Substitutions in a nanobody designed against All9031

The target is the All9031 protein from Nostoc: MKQNQKLFLTIKRRVDSSEGQLLKYLKTEPFDLGTLPEIVMLTLKQHWSPFAMSADGVDGEQLRQRAIWAIEQLEAQAALIRAVFLEPAVVKTQTIANQGQAQQTNGFSDNGFLPQTSSRNHNSSN

The starting nanobody, numbered sequentially along its chain: DVQLVESGGGLVQPGGSLRLSCAASESISGIAVLAWYRQGPGEQRELVAVITSNRMKYYADSVKGRFTISRDNAKNMVYLLMSNLRPEDTAVYYCNRGSEDPWGQGTQVTVSS

Computed backbone of the complex, before any changes:
């Protein structure tokens, strides 16, 4: 019985499309994460490998450790995106002035603890 | 809160090199992001470099190719190796893990001929 079957994944996009430009960017091997196929596989693993392992009958501590690993990757990626794009290092003096006002009005306004005066963020209404 | 203490700044000539250190009061192995920021005279604080717990590295365009961030989880240290320094790199440099943490005193880097 042959157990050496291989699966192939082929992704083709026009170079002038947004997805094609994303693939072009990833081919520059940003972040020292390896080649484009390696980055794709890492992305798939961190999103799906706990579920795939569970479906394959893995449980207990091995599954728990895979889930912890996956959460850590996703949290690191989210923290990186936030640090780079959503919470710029605004001058601390300006932040202190706003924080002083916010601290005085606990639960005040509507946008209480949100730093909404910074650049636009992902304002999901939920 | 984790305390982060910056050191290693100084006066250096253009083209020179300097290594900044950031010592943490607690284990950094579980900290998702550790980053270097800088604030020049009369300027807003800006992000310089980021290192994540899973070893992704990000650099501002102004320093890419000249600066290297690293972390040593066993020693609870984060480093910024700065090479080919320019006068515009003159700033107080800060190590922090996010905008919510208190900023330390920082370490002054002065690049001057």
């Amino acid at each position: 019985m042959k157990q050496n079957q291989k699966l192939f994944l082929t992704i083709k996009r026009r170079v002038d499309s947004s997805e094609g430009q994303l693939l072009k960017y990833l081919k520059t091997e940003p972040f020292d994460l390896g080649t484009l196929p390696e980055i794709v596989m890492l992305t798939l693993k961190q999103h799906w490998s706990p579920f795939a392992m569970s479906a394959d009958g893995v449980d207990g501590e091995q599954l728990r450790q895979r889930a912890i690993w996956a959460i850590e990757q996703l949290e690191a990626q989210a923290a990186l995106i936030r640090a780079v794009f959503l919470e710029p290092a605004v001058v601390k003096t300006q932040t202190i002035a706003n924080q002083g006002q916010a601290q005085q009005t606990n639960g005040f306004s509507d946008n209480g603890f949100l730093p909404q005066t910074s650049s636009r963020n992902h304002n999901s209404s939920n | 809160d984790v305390q982060l203490v910056e050191s290693g700044g100084g006066l250096v000539q253009p083209g020179g090199s300097l290594r900044l250190s950031c010592a943490a009061s607690e284990s950094i192995s579980g900290i998702a992001v550790l980053a270097w920021y800088r604030q020049g005279p009369g300027e807003q604080r800006e992000l310089v470099a980021v290192i994540t717990s899973n070893r992704m590295k990000y650099y501002a365009d102004s320093v890419k190719g000249r600066f290297t961030i690293s972390r040593d989880n066993a020693k609870n240290m984060v480093y910024l190796l700065m090479s080919n320094l320019r006068p515009e790199d003159t700033a107080v440099y800060y190590c922090n893990r996010g905008s919510e943490d208190p900023w330390g005193q920082g370490t002054q880097v002065t690049v001057s001929s």

All structures and effects on binding described here are computed predictions, not measurements.

1. What does p.Val33Ala/p.Thr52Ser do to the starting nanobody? It is predicted to be neutral. In CDR1, Ala33 keeps valine's contact with target Ala79, while CDR2 residue 52 trades target Leu80 for Ala76. As the pose shifts, binder Val50 gains target Ala83, binder Asn54 packs against target Ala76 instead of Gln73, and binder Met56 loses that alanine. Gains and losses may cancel. The starting design remains the reference, the best so far, on which each variant is built and judged.

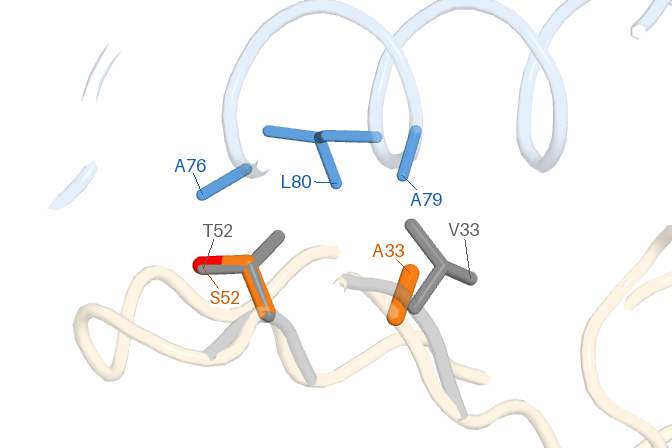
Substitutions p.Val33Ala/p.Thr52Ser near target Ala76, Ala79 and Leu80, overlaid on the new pose, with old side chains gray, new ones orange and target residues blue. Here and below, any dashes link polar atoms that lie close in one sampled model; a bond that most other predictions lack is treated as absent in the text.

2. How does p.Val50Thr/p.Tyr58Phe in CDR2 fare? It ranks worse. Val50 rests against target Leu80, which the more polar threonine only grazes. In the shifted pose, Phe58 keeps target Val84 but exchanges Phe31 for Phe113. Either adding a hydroxyl beside leucine or removing tyrosine's could be responsible.

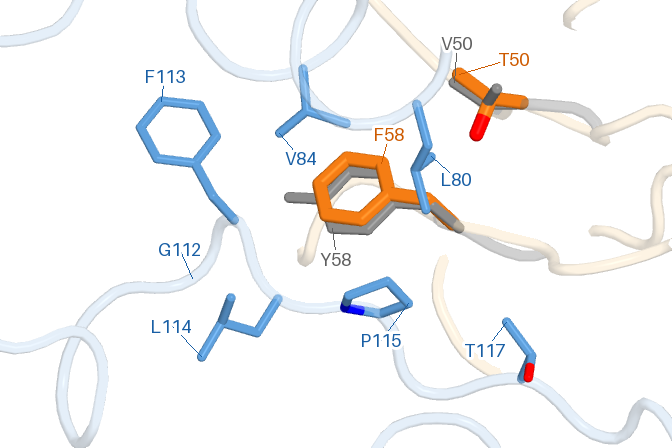
Substitutions p.Val50Thr/p.Tyr58Phe, overlaid on the new pose, near target Leu80, Val84 and Phe113.

3. What follows from p.Met56Tyr/p.Lys57Glu, also in CDR2? Predicted affinity is lower. Met56 reaches target Leu33, Ala76, Gln77 and Leu80, whereas tyrosine retains only Leu33 as the binder moves. Residue 57 just brushes target Phe31 with either charge. A rigid ring probably follows this surface less well than flexible methionine.

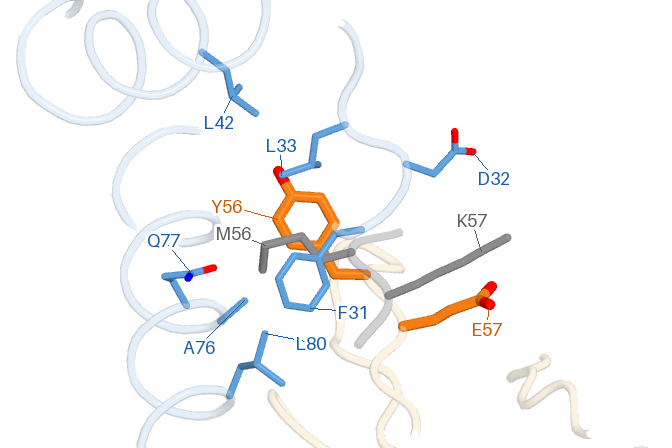
Substitutions p.Met56Tyr/p.Lys57Glu with target Phe31, Leu33, Ala76, Gln77 and Leu80.

4. What is the effect of p.Val33Arg/p.Ser99Val? It is predicted to be beneficial and becomes the reference. In an adjusted pose, Arg33 keeps target Ala79, adds Ala83 and forms a salt bridge with Glu87. In CDR3, Val99 packs against that glutamate, replacing serine's hydrogen bond. Arginine seems well suited, with a long stem for the helix alanines and a positive tip for the acid, although either substitution may contribute.

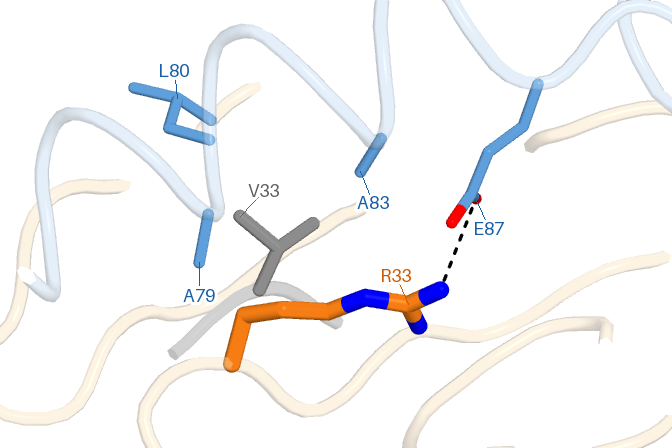
Substitution p.Val33Arg with target Ala79, Ala83 and Glu87.

5. How does p.Tyr58Asp/p.Val99Phe compare? It ranks far worse. Tyr58 lies against target Phe31 and Val84 in the reference, and Val99 against target Glu87, but the variant cannot be placed reliably. A charge beside hydrophobic residues or excess bulk at 99 might explain this.

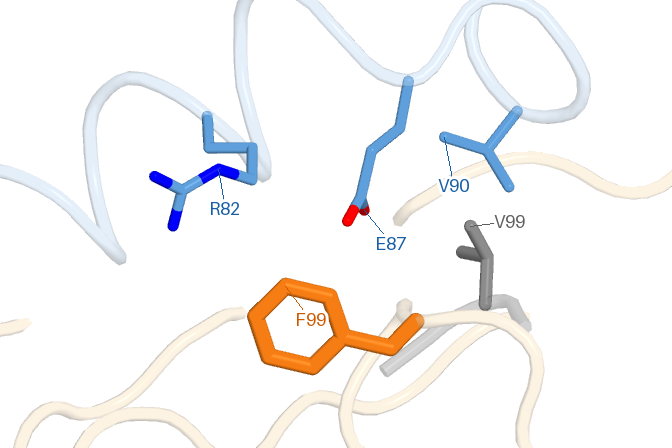
Substitution p.Val99Phe, laid onto the reference pose, near target Arg82, Glu87 and Val90.

6. What happens with p.Arg33Val/p.Asp101Glu? The calculation disfavors it. Val33 holds target Ala79 but gives up Ala83 and the Glu87 salt bridge, and binder Val99 also leaves that glutamate as the pose shifts. CDR3 residue 101 has no consistent contact in either form, so losing arginine is the likelier cause.

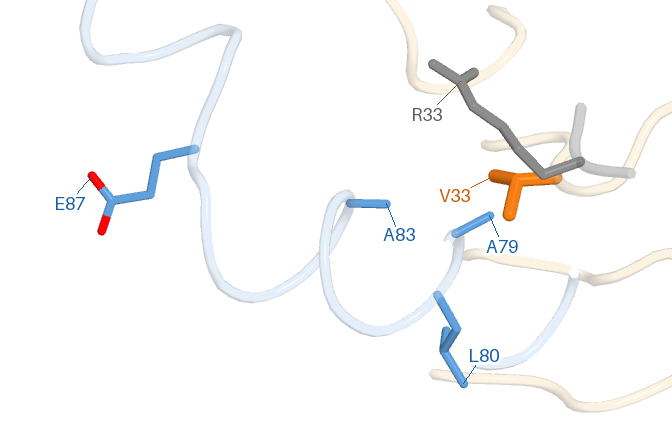
Substitution p.Arg33Val with target Ala79, Ala83 and Glu87.

7. Where does p.Val50Trp/p.Lys57Arg rank? It ranks far worse, and no dependable binding geometry emerges. Lys57 only skims target Phe31, and arginine preserves its charge. Suspicion therefore falls on position 50, where tryptophan may not fit the space valine occupies against target Leu80.

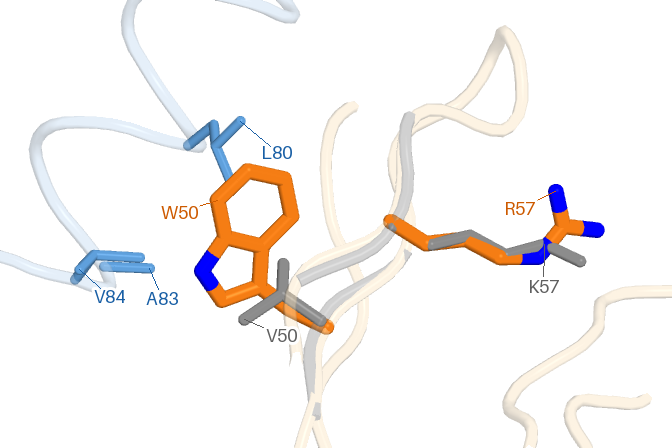
Substitutions p.Val50Trp/p.Lys57Arg, laid onto the reference pose, near target Leu80, Ala83 and Val84.

8. What comes of p.Asn54Tyr/p.Met56Trp in CDR2? It is predicted to be strongly deleterious. In the reference, Asn54 hydrogen-bonds to target Gln73, and Met56 lies among target Phe31, Leu33, Gln77 and Leu80. Two large rings plausibly disrupt this fit, though the variant's placement is too uncertain to show how.

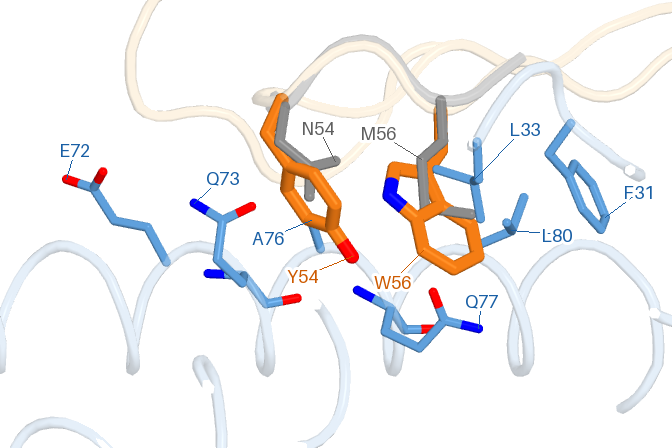
Substitutions p.Asn54Tyr/p.Met56Trp, laid onto the reference pose, near target Leu33, Gln73, Gln77 and Leu80.

9. How does the binder respond to p.Lys57Gln/p.Tyr58Ile? Predicted affinity is much lower, with no trustworthy pose. Lys57 is peripheral, so the likelier problem is that short, branched isoleucine cannot reproduce the fit of tyrosine's ring against target Phe31 and Val84.

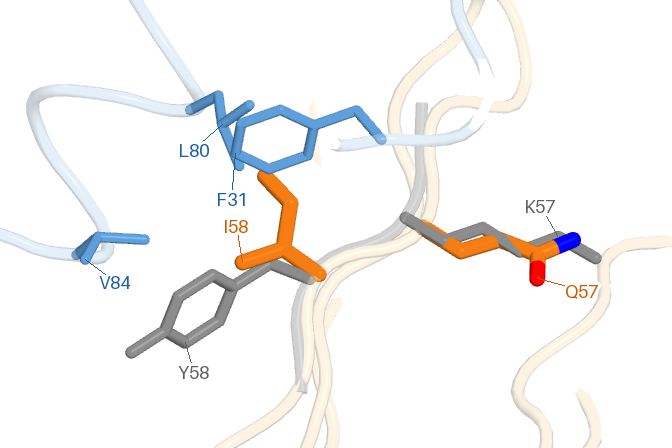
Substitutions p.Lys57Gln/p.Tyr58Ile, laid onto the reference pose, near target Phe31, Leu80 and Val84.

10. What does p.Gly98Glu/p.Glu100Arg do in CDR3? It is favored by the calculation and becomes the reference. Neither original residue touches the target consistently, nor does Arg100, and Glu98 sits near target Glu87, where repulsion would be expected. These contacts do not explain the gain. The effect may be indirect, since the pose shifts and binder Ala32 now meets target Glu75.

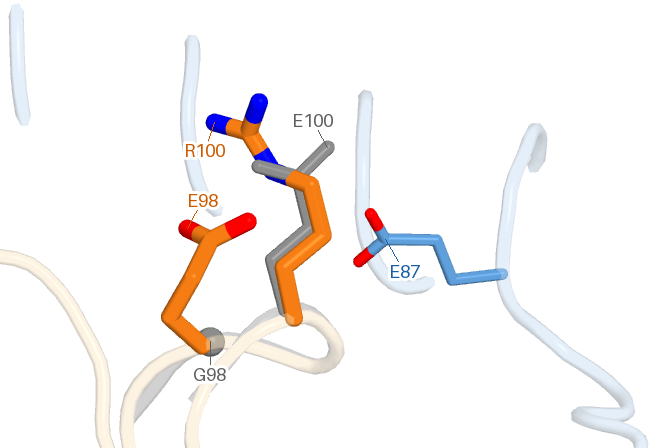
Substitutions p.Gly98Glu/p.Glu100Arg, overlaid on the new pose, with target Glu87.

11. How does p.Arg33Asn/p.Tyr58Ser fare? It is strongly disfavored, and the calculation finds no convincing pose. Asparagine lacks the length and charge with which Arg33 spans target Ala79 and Glu87, while serine lacks the ring that Tyr58 sets against target Val84. Both losses could matter.

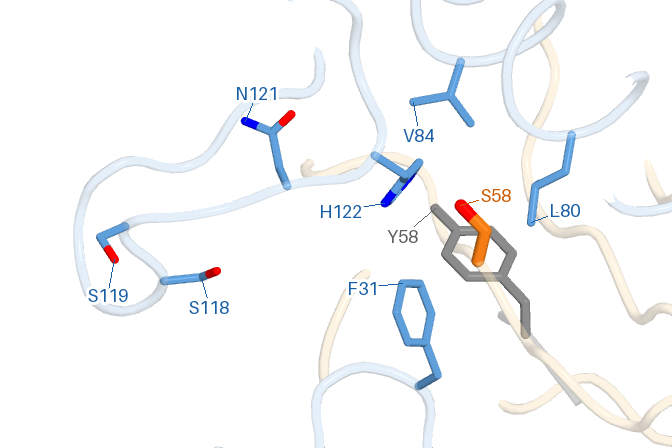
Substitution p.Tyr58Ser with target Phe31, Leu80 and Val84.

12. What is the result of p.Ala32Asn/p.Tyr59Asp? It is predicted to be deleterious. In CDR1, Ala32 sits against target Glu75, whereas the larger, polar asparagine only grazes Glu75, Ala76 and Ala79. CDR2 residue 59 has no lasting contact before or after. Looser packing at 32 or an indirect effect of the new charge may be responsible.

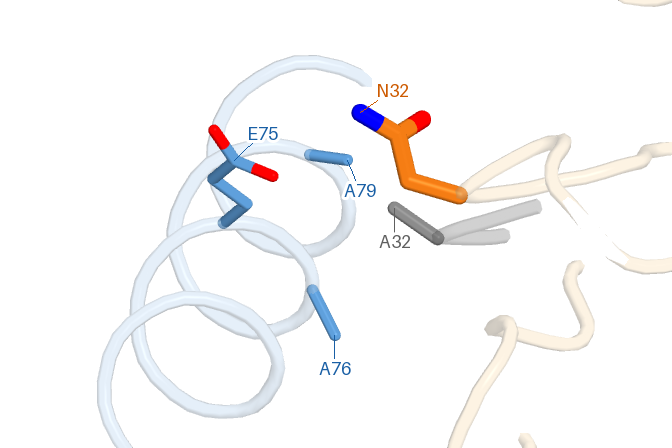
Substitution p.Ala32Asn with target Glu75, Ala76 and Ala79.

13. What about p.Ser53Lys/p.Glu98Tyr? It ranks far worse. In CDR2, Ser53 hardly reaches target Glu72 and Ala76, while lysine packs against Glu72. Tyr98 removes the like-charge pairing with target Glu87 but makes no stable contact. The binder shifts and its Asn54 loses packing against target Gln73, so apparently sensible charge changes may disturb the wider fit.

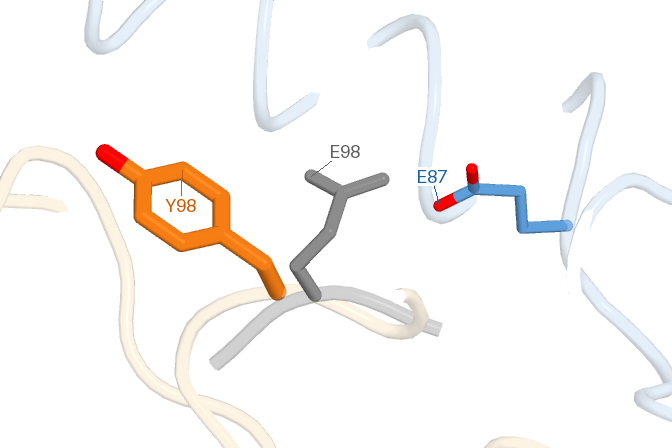
Substitution p.Glu98Tyr with target Glu87.

14. How does p.Tyr58Val/p.Tyr59Phe compare? Predicted affinity is much lower. Val58 touches target Phe31 and Leu80 in addition to tyrosine's partner Val84, and Phe59 now brushes target Phe113 and Leu114. Local contacts thus do not explain the drop. The altered pose might, as binder Asn54 again loses packing against target Gln73, although binder Glu98 also moves clear of target Glu87.

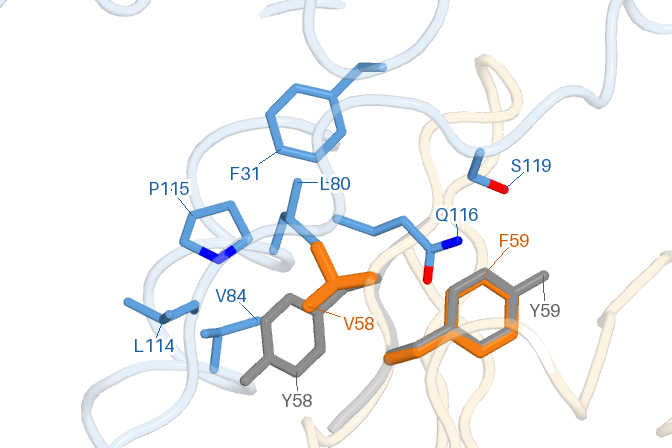
Substitutions p.Tyr58Val/p.Tyr59Phe, overlaid on the new pose, near target Phe31, Leu80, Val84 and Leu114.

15. What follows from p.Tyr58Leu/p.Glu98His? It is predicted to be strongly deleterious, leaving the binder's position unresolved. Histidine removes the negative charge near target Glu87, and leucine replaces the ring against target Val84. Together with the earlier variants at 58, this suggests that hydrophobicity alone cannot replace tyrosine, though losing Glu98 may also count.

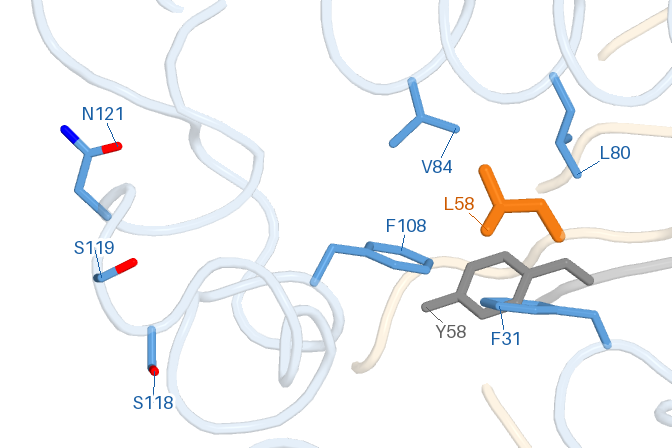
Substitution p.Tyr58Leu with target Phe31, Leu80 and Val84.

16. What happens with p.Asn54Ser/p.Tyr59Trp? The calculation strongly disfavors it and yields no reliable complex. Serine may be too short to maintain Asn54's hydrogen bond and packing with target Gln73. Tyr59 has no regular target partner, but tryptophan there could distort CDR2.

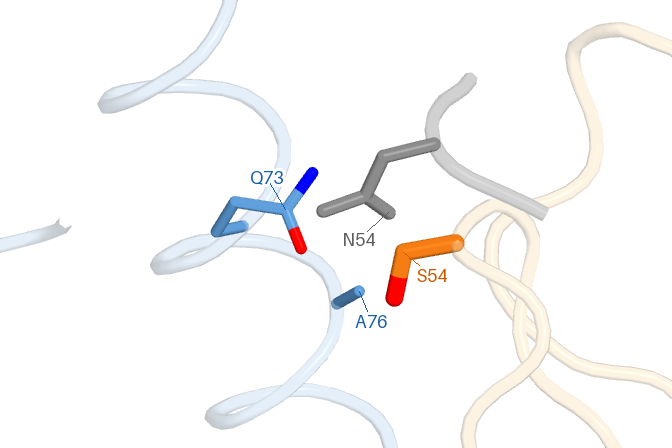
Substitution p.Asn54Ser with target Gln73 and Ala76.

17. Where does p.Ser53Tyr/p.Tyr59Ile rank? It ranks far worse. Tyr53 packs against target Glu72 and Ala76, which serine scarcely reaches, and hydrogen-bonds to target Glu75 and the Glu72 backbone. Residue 59 still has no steady partner. However, the pose shifts, separating binder Ala32 from target Glu75 and binder Thr52 from target Leu80. These losses, or a structural role for Tyr59, may outweigh the new bonds.

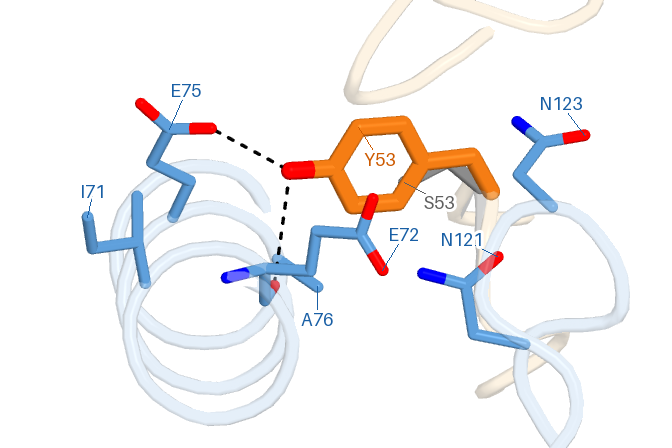
Substitution p.Ser53Tyr, overlaid on the new pose, near target Glu72, Glu75 and Ala76.

The best design is variant 10, carrying p.Val33Arg/p.Gly98Glu/p.Ser99Val/p.Glu100Arg. It ranks far better than the start, and its interface is predicted with moderate confidence: DVQLVESGGGLVQPGGSLRLSCAASESISGIARLAWYRQGPGEQRELVAVITSNRMKYYADSVKGRFTISRDNAKNMVYLLMSNLRPEDTAVYYCNREVRDPWGQGTQVTVSS

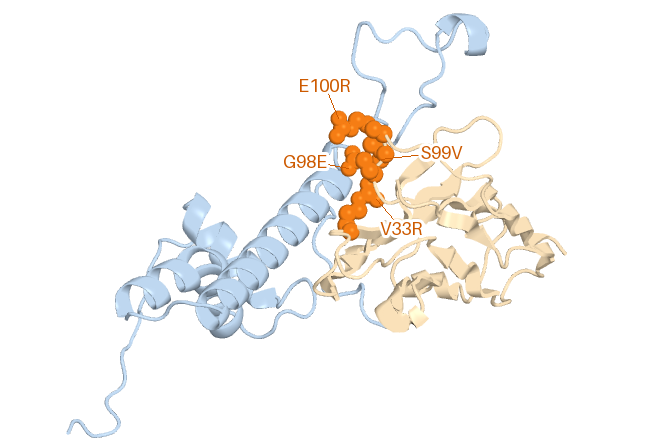
The final complex, with the target pale blue, the binder pale orange and the side chains that differ from the start as orange spheres.

The predictions favor a binder that covers the target's helical surface from Gln73 to Val84 and engages the following loop. At binder position 33, they favor a long, positive side chain reaching past target Ala79 to Glu87, alongside Glu98, Val99 and Arg100, whose individual contributions are unresolved. They also favor keeping small Ala32 against target Glu75, compact Val50 and Thr52 against target Leu80, the Asn54 amide at target Gln73, flexible Met56 between target Leu33 and the helix, and aromatic Tyr58 on target Val84. Framework residues Tyr37, Gln44, Arg45, Leu47 and Trp103 hold the target's Glu87 to Val91 loop through packing and hydrogen bonds to its backbone.

The predictions disfavor variants with large rings at binder positions 50, 53, 54 or 56, and every tested variant that replaces Lys57, Tyr58, Tyr59 or Glu98. Because the substitutions come in pairs, blame at any one position remains an inference, and extra local contacts alone do not ensure higher predicted affinity.